A histidine stands on a helix of the target, an FAD-binding oxidoreductase from Bacillota, with arginines further along the helix and glycine-containing loops nearby. This is the surface facing the binder, an antibody Fv made of heavy and light variable domains. All structures and outcomes described here are computed predictions, untested by experiment.

The target sequence, which may be one domain of the protein: MILDLRGSTLEQIREYLASLGGTVLPDGSVSGPGWTARLEPGEHRAFGAVWPRVVVTLTGDPDAVAHAARGLRLRAMRGGG

The starting design: VH: QVQLQESGPGLVKPSETLSLTCTVSGFSSKPMQIHWVRQAPGKGLEWLGVIQRTGYATYNTPFTSRLTISVDTSKNQFSLKLSSVTAADTAVYYCARMGTVGFDHWGQGTLVTVSS VL: EIVLTQSPDFQSVTPKEKVTITCRASQSIFDTLHWYQQKPDQSPKLLIKHASTLQSGIPSRFSGSGSGTDFTLTINSLEAEDAATYYCQQDFNLPYTFGQGTKLEIK

Co-folded model of the target and the binder:
């Protein structure tokens, strides 16, 4: 599952994934209960400015991935993103 | 259909290590997470931790020094070890699988009594 | 850690009556709250997911509502088989937590 989260920084996304039970691995990916997240940071242009953008690729148990994706979207919406 | 079954000794002496196994059947061996939940007699449910089939485990804070959750992928078995047990660790121990939402599959539970 | 507080702890109820159980979260968890039924000597059984969605195979007399911090489980027209302990549970943050339970007994 791929999420394109705009308005959140890489560090914010890592914090959100940590609250979902994620641990940051040496390669920068995040491993959690039944899921692994690969993070690709970037930029998004809107409203005359440049905003942080993170593409999150979740893999693992389909149910765990669905749960993590939902939790991440809720947090990113709340955090401005 | 996923089925879970706990097994282990029903009686453990104080200060020893409680050791349980959860055997998972009726499902593909690819990506799975197993949670452990316990319930002291007459008390509520307490979440202990979770392990991914890859071996990554997360523990509830009070248990981080005493609890080890592990997996043997060749046998589809998930193990729980709780060291230095006291009477407060007497409980029914469950393994459970989280579905898309919530714990929709539970084992039957196994009672472990800590007594001298 | 997110604390879930249920009310009441215990209720003696008459069949066919409406029963309401509440759960309060110590912080907003959106709708990430689930309800379980546990009968004596049985494993917990998932009733309601995401505050209001009925789990497959659960009778329609069970319903749930709420979001944020305040949640309610309702049993319309209670049946004798509904005598059990009910738990709310959150999976918004690790560690996952349960409410202390609400025991329903039949008069």
């Amino acid at each position: 599952m791929i999420l394109d989260l705009r308005g959140s920084t890489l560090e914010q996304i890592r914090e959100y994934l940590a609250s979902l039970g994620g641990t940051v691995l040496p390669d920068g990916s995040v491993s959690g209960p039944g899921w692994t997240a690969r993070l690709e940071p970037g930029e998004h242009r809107a409203f005359g400015a440049v905003w942080p953008r993170v593409v999150v690729t979740l893999t693992g148990d389909p149910d765990a991935v669905a749960h993590a994706a939902r939790g991440l979207r809720l947090r990113a919406m709340r955090g401005g993103g | 259909q996923v089925q879970l079954q706990e097994s282990g000794p029903g009686l453990v002496k104080p200060s020893e290590t409680l050791s349980l196994t959860c055997t998972v059947s009726g499902f593909s061996s690819k990506p799975m997470q197993i949670h452990w939940v316990r319930q002291a007699p007459g008390k509520g449910l307490e979440w202990l931790g979770v392990i991914q089939r890859t071996g990554y485990a997360t523990y509830n804070t009070p248990f981080t020094s005493r609890l080890t959750i592990s997996v043997d992928t060749s046998k589809n078995q998930f193990s729980l070890k709780l060291s230095s047990v006291t009477a407060a660790d007497t409980a029914v121990y469950y393994c459970a699988r989280m579905g898309t939402v919530g714990f929709d599959h539970w084992g039957q539970g196994t009672l472990v009594t800590v007594s001298s | 850690e997110i604390v879930l507080t249920q009310s009441p702890d215990f209720q003696s109820v008459t069949p066919k009556e409406k029963v309401t159980i509440t759960c309060r979260a110590s912080q907003s968890i959106f709708d990430t709250l689930h309800w379980y039924q546990q009968k004596p000597d049985q494993s917990p059984k998932l009733l309601i997911k995401h505050a209001s969605t009925l789990q497959s195979g659960i009778p329609s007399r069970f319903s749930g509502s709420g979001s944020g911090t305040d949640f309610t489980l309702t049993i319309n027209s209670l049946e004798a088989e509904d005598a059990a302990t009910y738990y709310c549970q959150q999976d918004f943050n690790l560690p996952y937590t349960f409410g202390q339970g609400t025991k329903l007994e039949i008069k």

Residues are numbered sequentially along each chain, not by an antibody convention, and binder residues are labelled heavy or light. At the start, light Asp91 hydrogen-bonds to that histidine, target His67. Light Asp31 and His50 engage target Arg70, while light Phe30, Phe92 and Asn93 cover the stretch around target Leu74 and Arg75. Light Leu94 lies beside target Ser19. The heavy chain meets target Ser31, Pro33 and Gly34 through CDR-H2, Asp61 through CDR-H1 and Asp63 through CDR-H3. Each trial modifies the best design so far, called the current lead, and is compared with it.

Trial 1 combines heavy Met98 to Val with light Phe92 to Leu, and is computed to be strongly unfavorable. The methionine, in CDR-H3, only grazes target Asp63. The phenylalanine, in CDR-L3, rests against target Arg75 and hydrogen-bonds to it through its own backbone. The variant cannot be placed reliably on the target, so there are no new contacts to read, and this trial alone cannot divide the blame. The starting design remains the current lead.

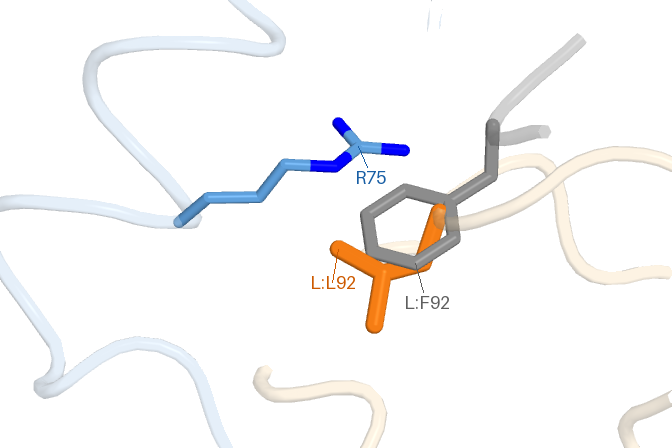
Light Phe92 to Leu beside target Arg75, with the old side chain gray, the new one orange and the target blue. Only one of the repeated predictions is pictured each time, with dashes for its possible hydrogen bonds; some don't hold up in repeat predictions, and the text doesn't count them.

In trial 2, heavy Gln52 to Ser is computed to be about neutral. The CDR-H2 glutamine lies against target Gly34, whereas the shorter serine scarcely reaches Pro33 and Gly34. Heavy Gln33 gains a hydrogen bond to the backbone of target Pro33, while light Leu94 loses contact with that proline. The gains and losses may cancel, and the replacement is not kept.

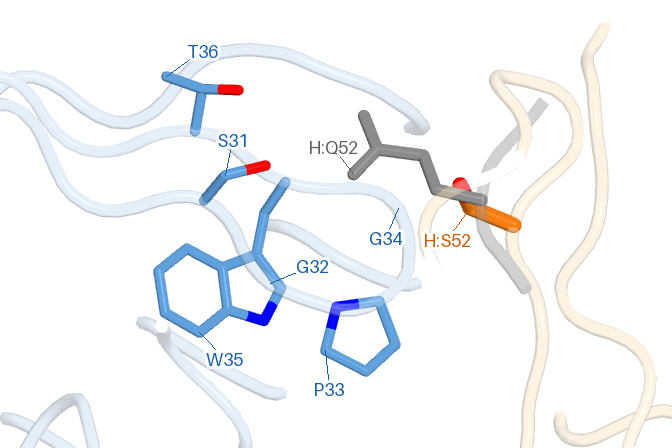
Heavy Gln52 to Ser, with the target stretch from Ser31 to Thr36.

Trial 3 makes light Phe92 to Leu alone, which is computed to be strongly unfavorable. The contacts with target Arg75 give way to an uncertain binding arrangement. Leucine is hydrophobic but has no flat aromatic face to lay along an arginine, which may be the missing feature. This replacement is enough to account for trial 1, leaving the effect of heavy Val98 unknown.

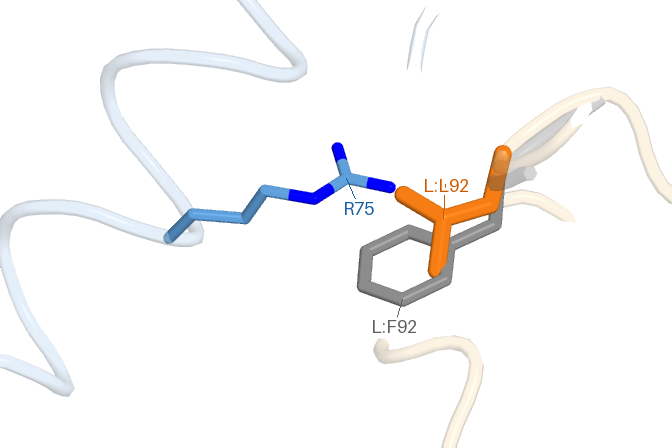
Light Phe92 to Leu, shown with target Arg75.

Light Phe30 to Leu, in trial 4, is computed to be highly unfavorable. This CDR-L1 ring leans on target Leu74 and Arg78, and with leucine there the model settles on no dependable complex. A broad ring can cover both a leucine and the hydrocarbon stem of an arginine, and a smaller, branched side chain probably covers less. The current lead is unchanged.

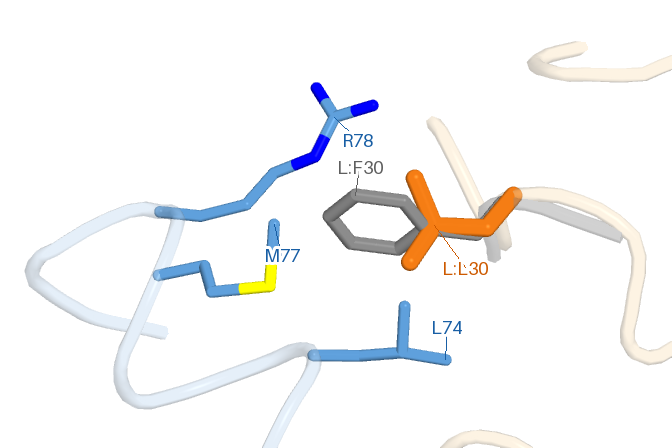
Light Phe30 to Leu, near target Leu74, Met77 and Arg78.

Trial 5 pairs light Leu94 to Lys with light Tyr96 to Trp, and the result is computed to be strongly unfavorable. Light Leu94 shares a backbone-to-backbone hydrogen bond with target Ser19 and touches Leu20, Gly21 and Pro33, while light Tyr96 just brushes target His67. The variant's position is too uncertain to interpret. A charge against a largely nonpolar patch could be costly, as could a bulkier ring near the histidine, but the two effects are not separated.

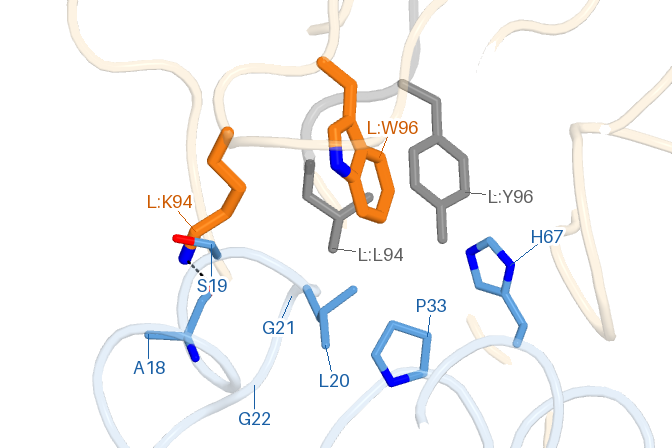
Light Leu94 to Lys and light Tyr96 to Trp, with target Ala18 to Gly22, Pro33 and His67.

Trial 6 pairs heavy Gln52 to Ser with light Leu94 to Ala, and is computed to be favorable. Heavy Ser52 sits against target Pro33, where the glutamine met Gly34. Light Ala94 keeps the backbone hydrogen bond with target Ser19 but gives up the leucine's other contacts. Meanwhile, heavy Tyr56 gains hydrogen bonds to the backbone of target Gly21 and Thr23, and settles against Thr23.

The replacements may let this part of the target seat itself differently, within reach of the tyrosine. Because the serine alone is neutral, the alanine appears to be needed, though whether it would help without the serine is untested. Both are carried forward in the new current lead.

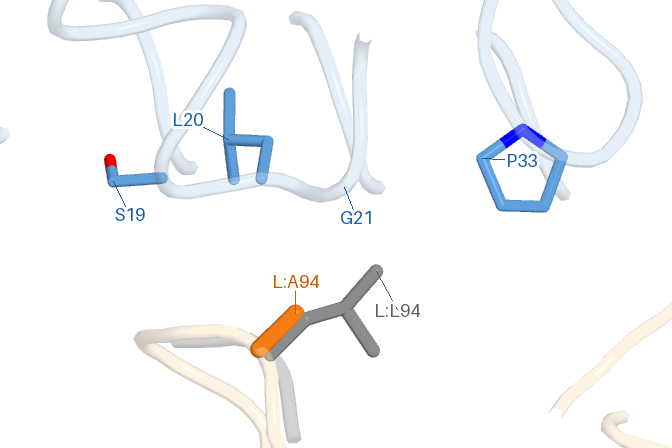
Light Leu94 to Ala, beside target Ser19, Leu20, Gly21 and Pro33.

In trial 7, light Phe92 to Tyr is computed to be strongly unfavorable. In the current lead this ring touches target Leu74 as well as Arg75, and the backbone still hydrogen-bonds to the arginine. Tyrosine adds only a hydroxyl, yet no trustworthy placement emerges. Being aromatic is evidently not enough, perhaps because the tip of the ring has neither room nor a partner for a polar group.

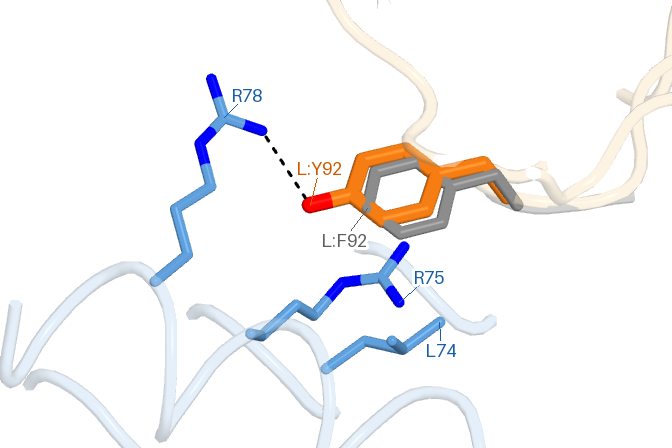
Light Phe92 to Tyr, among target Leu74, Arg75 and Arg78.

Trial 8 changes light Asp91 to Tyr, a replacement that is computed to be very unfavorable. The CDR-L3 aspartate lies against target His67 and hydrogen-bonds to it through both backbone and side chain. The tyrosine variant has no well-defined position on the target. A compact carboxylate is a natural partner for a histidine NH, and a large ring plausibly removes that pairing while crowding the site.

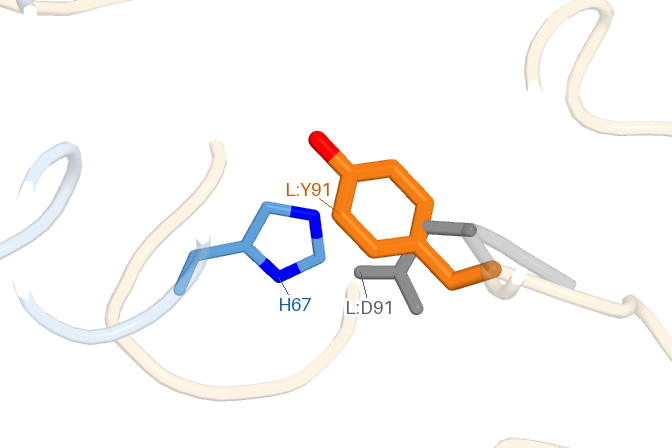
Light Asp91 to Tyr, next to target His67.

Light Phe92 to Ile, the replacement in trial 9, is computed to be strongly unfavorable. Where phenylalanine lies along target Leu74 and Arg75, isoleucine yields no reliable contacts to compare. As with leucine, hydrophobicity alone seems unable to stand in for the shape of the ring. The trial 6 design remains the current lead.

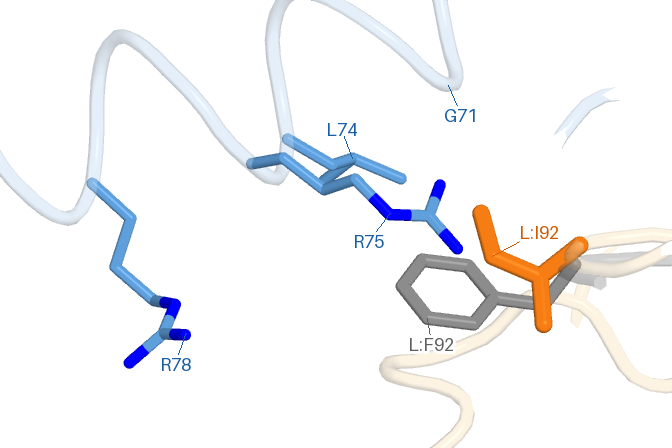
Light Phe92 to Ile, with target Gly71, Leu74, Arg75 and Arg78.

Trial 10, heavy Gly99 to Lys, is computed to be highly unfavorable. This CDR-H3 glycine makes only glancing contact with target Asp63. A lysine might in principle pair with that aspartate, but the model cannot position the variant with any certainty. Glycine takes up little space and permits unusual backbone angles, and the loop may depend on either property.

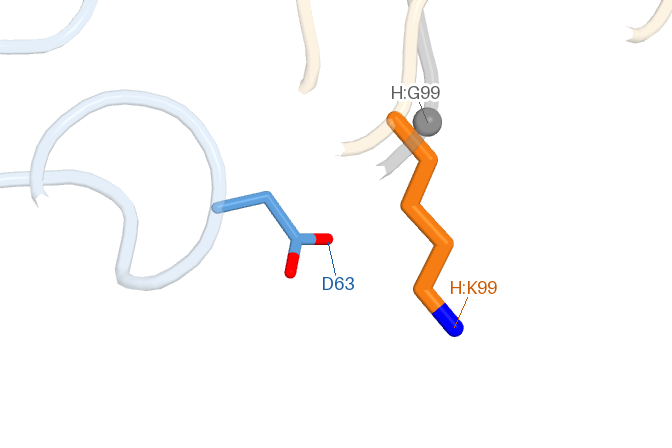
Heavy Gly99 to Lys, near target Asp63.

Trial 11 changes light Ala94 to His and is computed to be strongly favorable. Histidine keeps the backbone hydrogen bond with target Ser19 and adds contact with Leu20 and Gly21. Elsewhere, heavy Pro31 regains contact with target Asp61, and heavy Thr58 loses a hydrogen bond to the backbone of target Gly21.

A flat, polar ring may suit this spot, where a target helix ends and a glycine leaves the backbone exposed. The original leucine touches these residues too, so renewed contact alone does not explain the size of the gain. This variant, with heavy Ser52 and light His94, becomes the current lead.

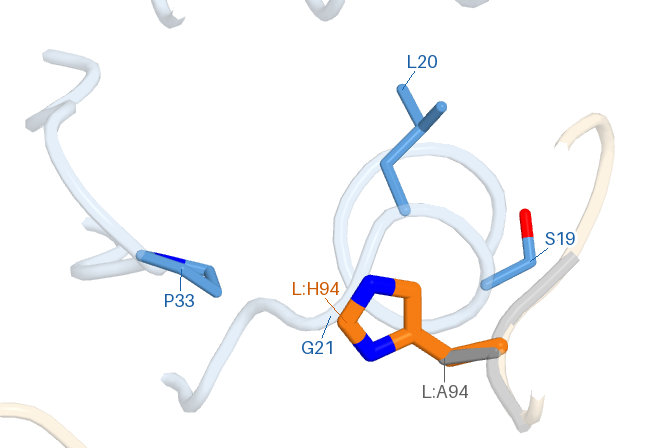
Light Ala94 to His, beside target Ser19, Leu20, Gly21 and Pro33.

In trial 12, light Phe92 to Glu is computed to be strongly unfavorable. The ring's contacts with target Leu74 and Arg75 are exchanged for a complex too uncertain to read. Although glutamate could form a salt bridge with arginine, it is costly to strip of water and offers little to leucine. Nonpolar coverage appears to matter more here than opposite charge.

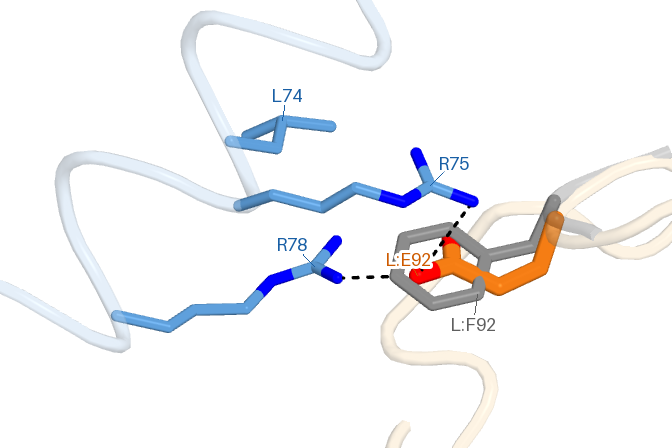
Light Phe92 to Glu, among target Leu74, Arg75 and Arg78.

Trial 13 combines heavy Tyr56 to Phe with light Phe92 to Asp, and the pair is computed to be very unfavorable. Heavy Tyr56 now hydrogen-bonds to the backbone of target Gly21, Thr23 and Ser31 and to the Thr23 side chain, while lying across Thr23, Ser31, Gly32 and Pro33. Phenylalanine lacks its hydrogen-bonding hydroxyl, and light Asp92 removes the ring beside target Leu74 and Arg75. No dependable arrangement results, and either loss could contribute.

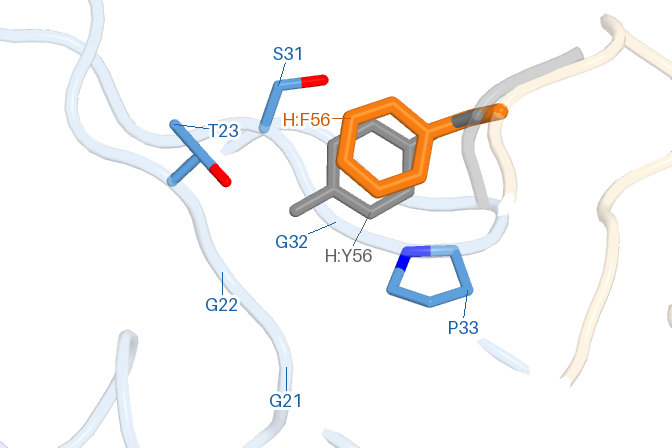
Heavy Tyr56 to Phe, with target Gly21 to Thr23 and Ser31 to Pro33.

Light Phe30 to Val and light Phe92 to Asp come together in trial 14, which is computed to be strongly unfavorable. Both rings touch target Leu74 in the current lead, and light Phe92 also engages target Arg75. Without them the binder's placement is unresolved. This agrees with the earlier replacements at both positions, although the share of each cannot be assigned.

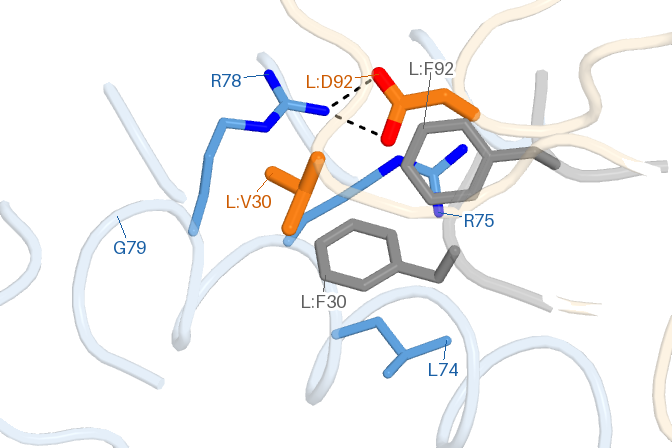
Light Phe30 to Val and light Phe92 to Asp, near target Leu74, Arg75, Arg78 and Gly79.

Trial 15, heavy Ser52 to Thr, is computed to be unfavorable. Both side chains rest against target Pro33, so the contacts do not explain the difference. Size alone is an unlikely cause, since the larger glutamine ties with serine in trial 2. Threonine's branch close to the backbone may fit less comfortably. The serine stays.

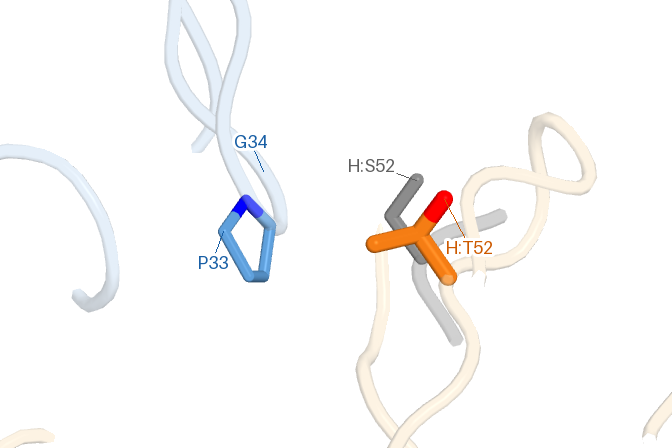
Heavy Ser52 to Thr, beside target Pro33 and Gly34.

In trial 16, heavy Pro31 to Phe together with heavy Tyr56 to Ser is computed to be highly unfavorable. The new CDR-H1 phenylalanine keeps the proline's contact with target Asp61 and also reaches Pro62. Heavy Ser56, however, loses the tyrosine's hydrogen bonds and only skims target Ser31, Gly32 and Pro33. That loss is a plausible cause, but neither replacement is tried alone, and removing the proline could also alter its loop.

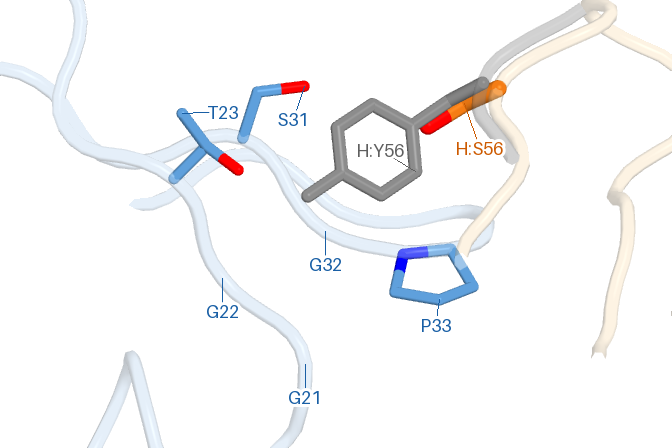
Heavy Tyr56 to Ser, with target Gly21 to Thr23 and Ser31 to Pro33.

Trial 17 changes heavy Gln33 to Met, which is computed to be unfavorable. The CDR-H1 glutamine touches target Pro33, and methionine extends that contact to Gly34. Heavy Thr58 also comes against target Pro33, but heavy Tyr56 loses its hydrogen bond to the backbone of target Gly21. The extra nonpolar contact may not repay the disturbance to the tyrosine, and the current lead stands.

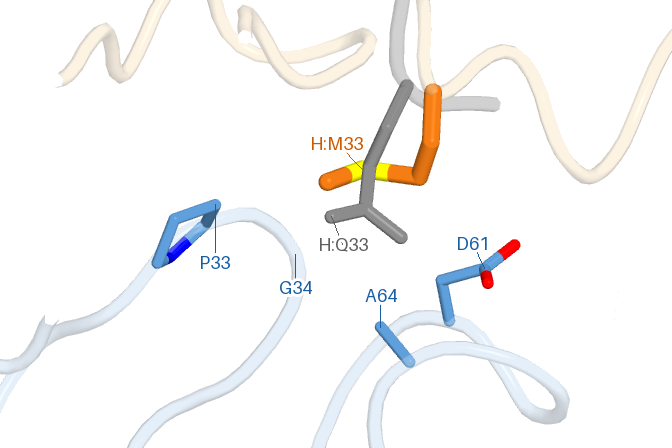
Heavy Gln33 to Met, with target Pro33, Gly34, Asp61 and Ala64.

The best design overall is that of trial 11, carrying heavy Gln52 to Ser and light Leu94 to His. Relative to the start it is computed to be strongly favorable, and its interface is predicted with confidence.

Its sequence: VH: QVQLQESGPGLVKPSETLSLTCTVSGFSSKPMQIHWVRQAPGKGLEWLGVISRTGYATYNTPFTSRLTISVDTSKNQFSLKLSSVTAADTAVYYCARMGTVGFDHWGQGTLVTVSS VL: EIVLTQSPDFQSVTPKEKVTITCRASQSIFDTLHWYQQKPDQSPKLLIKHASTLQSGIPSRFSGSGSGTDFTLTINSLEAEDAATYYCQQDFNHPYTFGQGTKLEIK

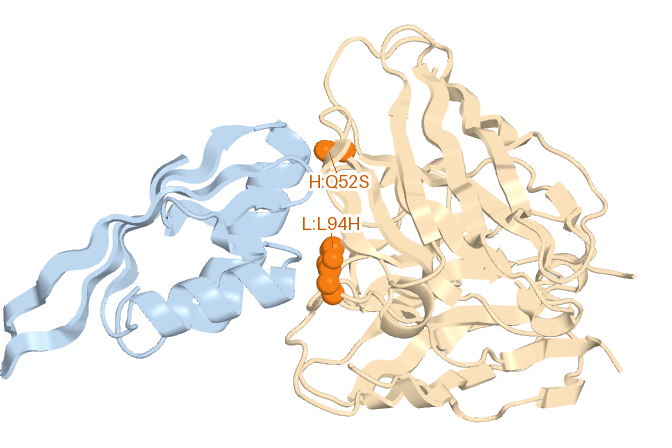
The whole final complex, with the target pale blue, the binder pale orange and side chains that differ from the start as orange spheres.

Along the target helix, the predictions favor phenylalanine at light 30 and light 92, covering target Leu74 and Arg75. Polar partners surround these rings: light Asp91 for target His67, light Asp31 and His50 for target Arg70, and light Asn93 for target Arg75. Heavy Met98 adds contact with target His67. Against the target's loops and strands, the favored residues are histidine at light 94, its backbone paired with target Ser19, and tyrosine at heavy 56, offering both a ring and hydrogen bonds. Heavy Gln33, Val50 and a small Ser52 gather around target Pro33, while heavy Pro31 meets target Asp61.

The predictions argue against aliphatic, acidic or hydroxyl-bearing replacements at light 92, and against trading the ring at light 30 for a smaller aliphatic group. They also disfavor tyrosine at light 91, lysine in place of heavy Gly99, threonine at heavy 52 and methionine at heavy 33. On this surface they favor a close match of shape and hydrogen bonding over simply adding hydrophobic bulk or an opposite charge.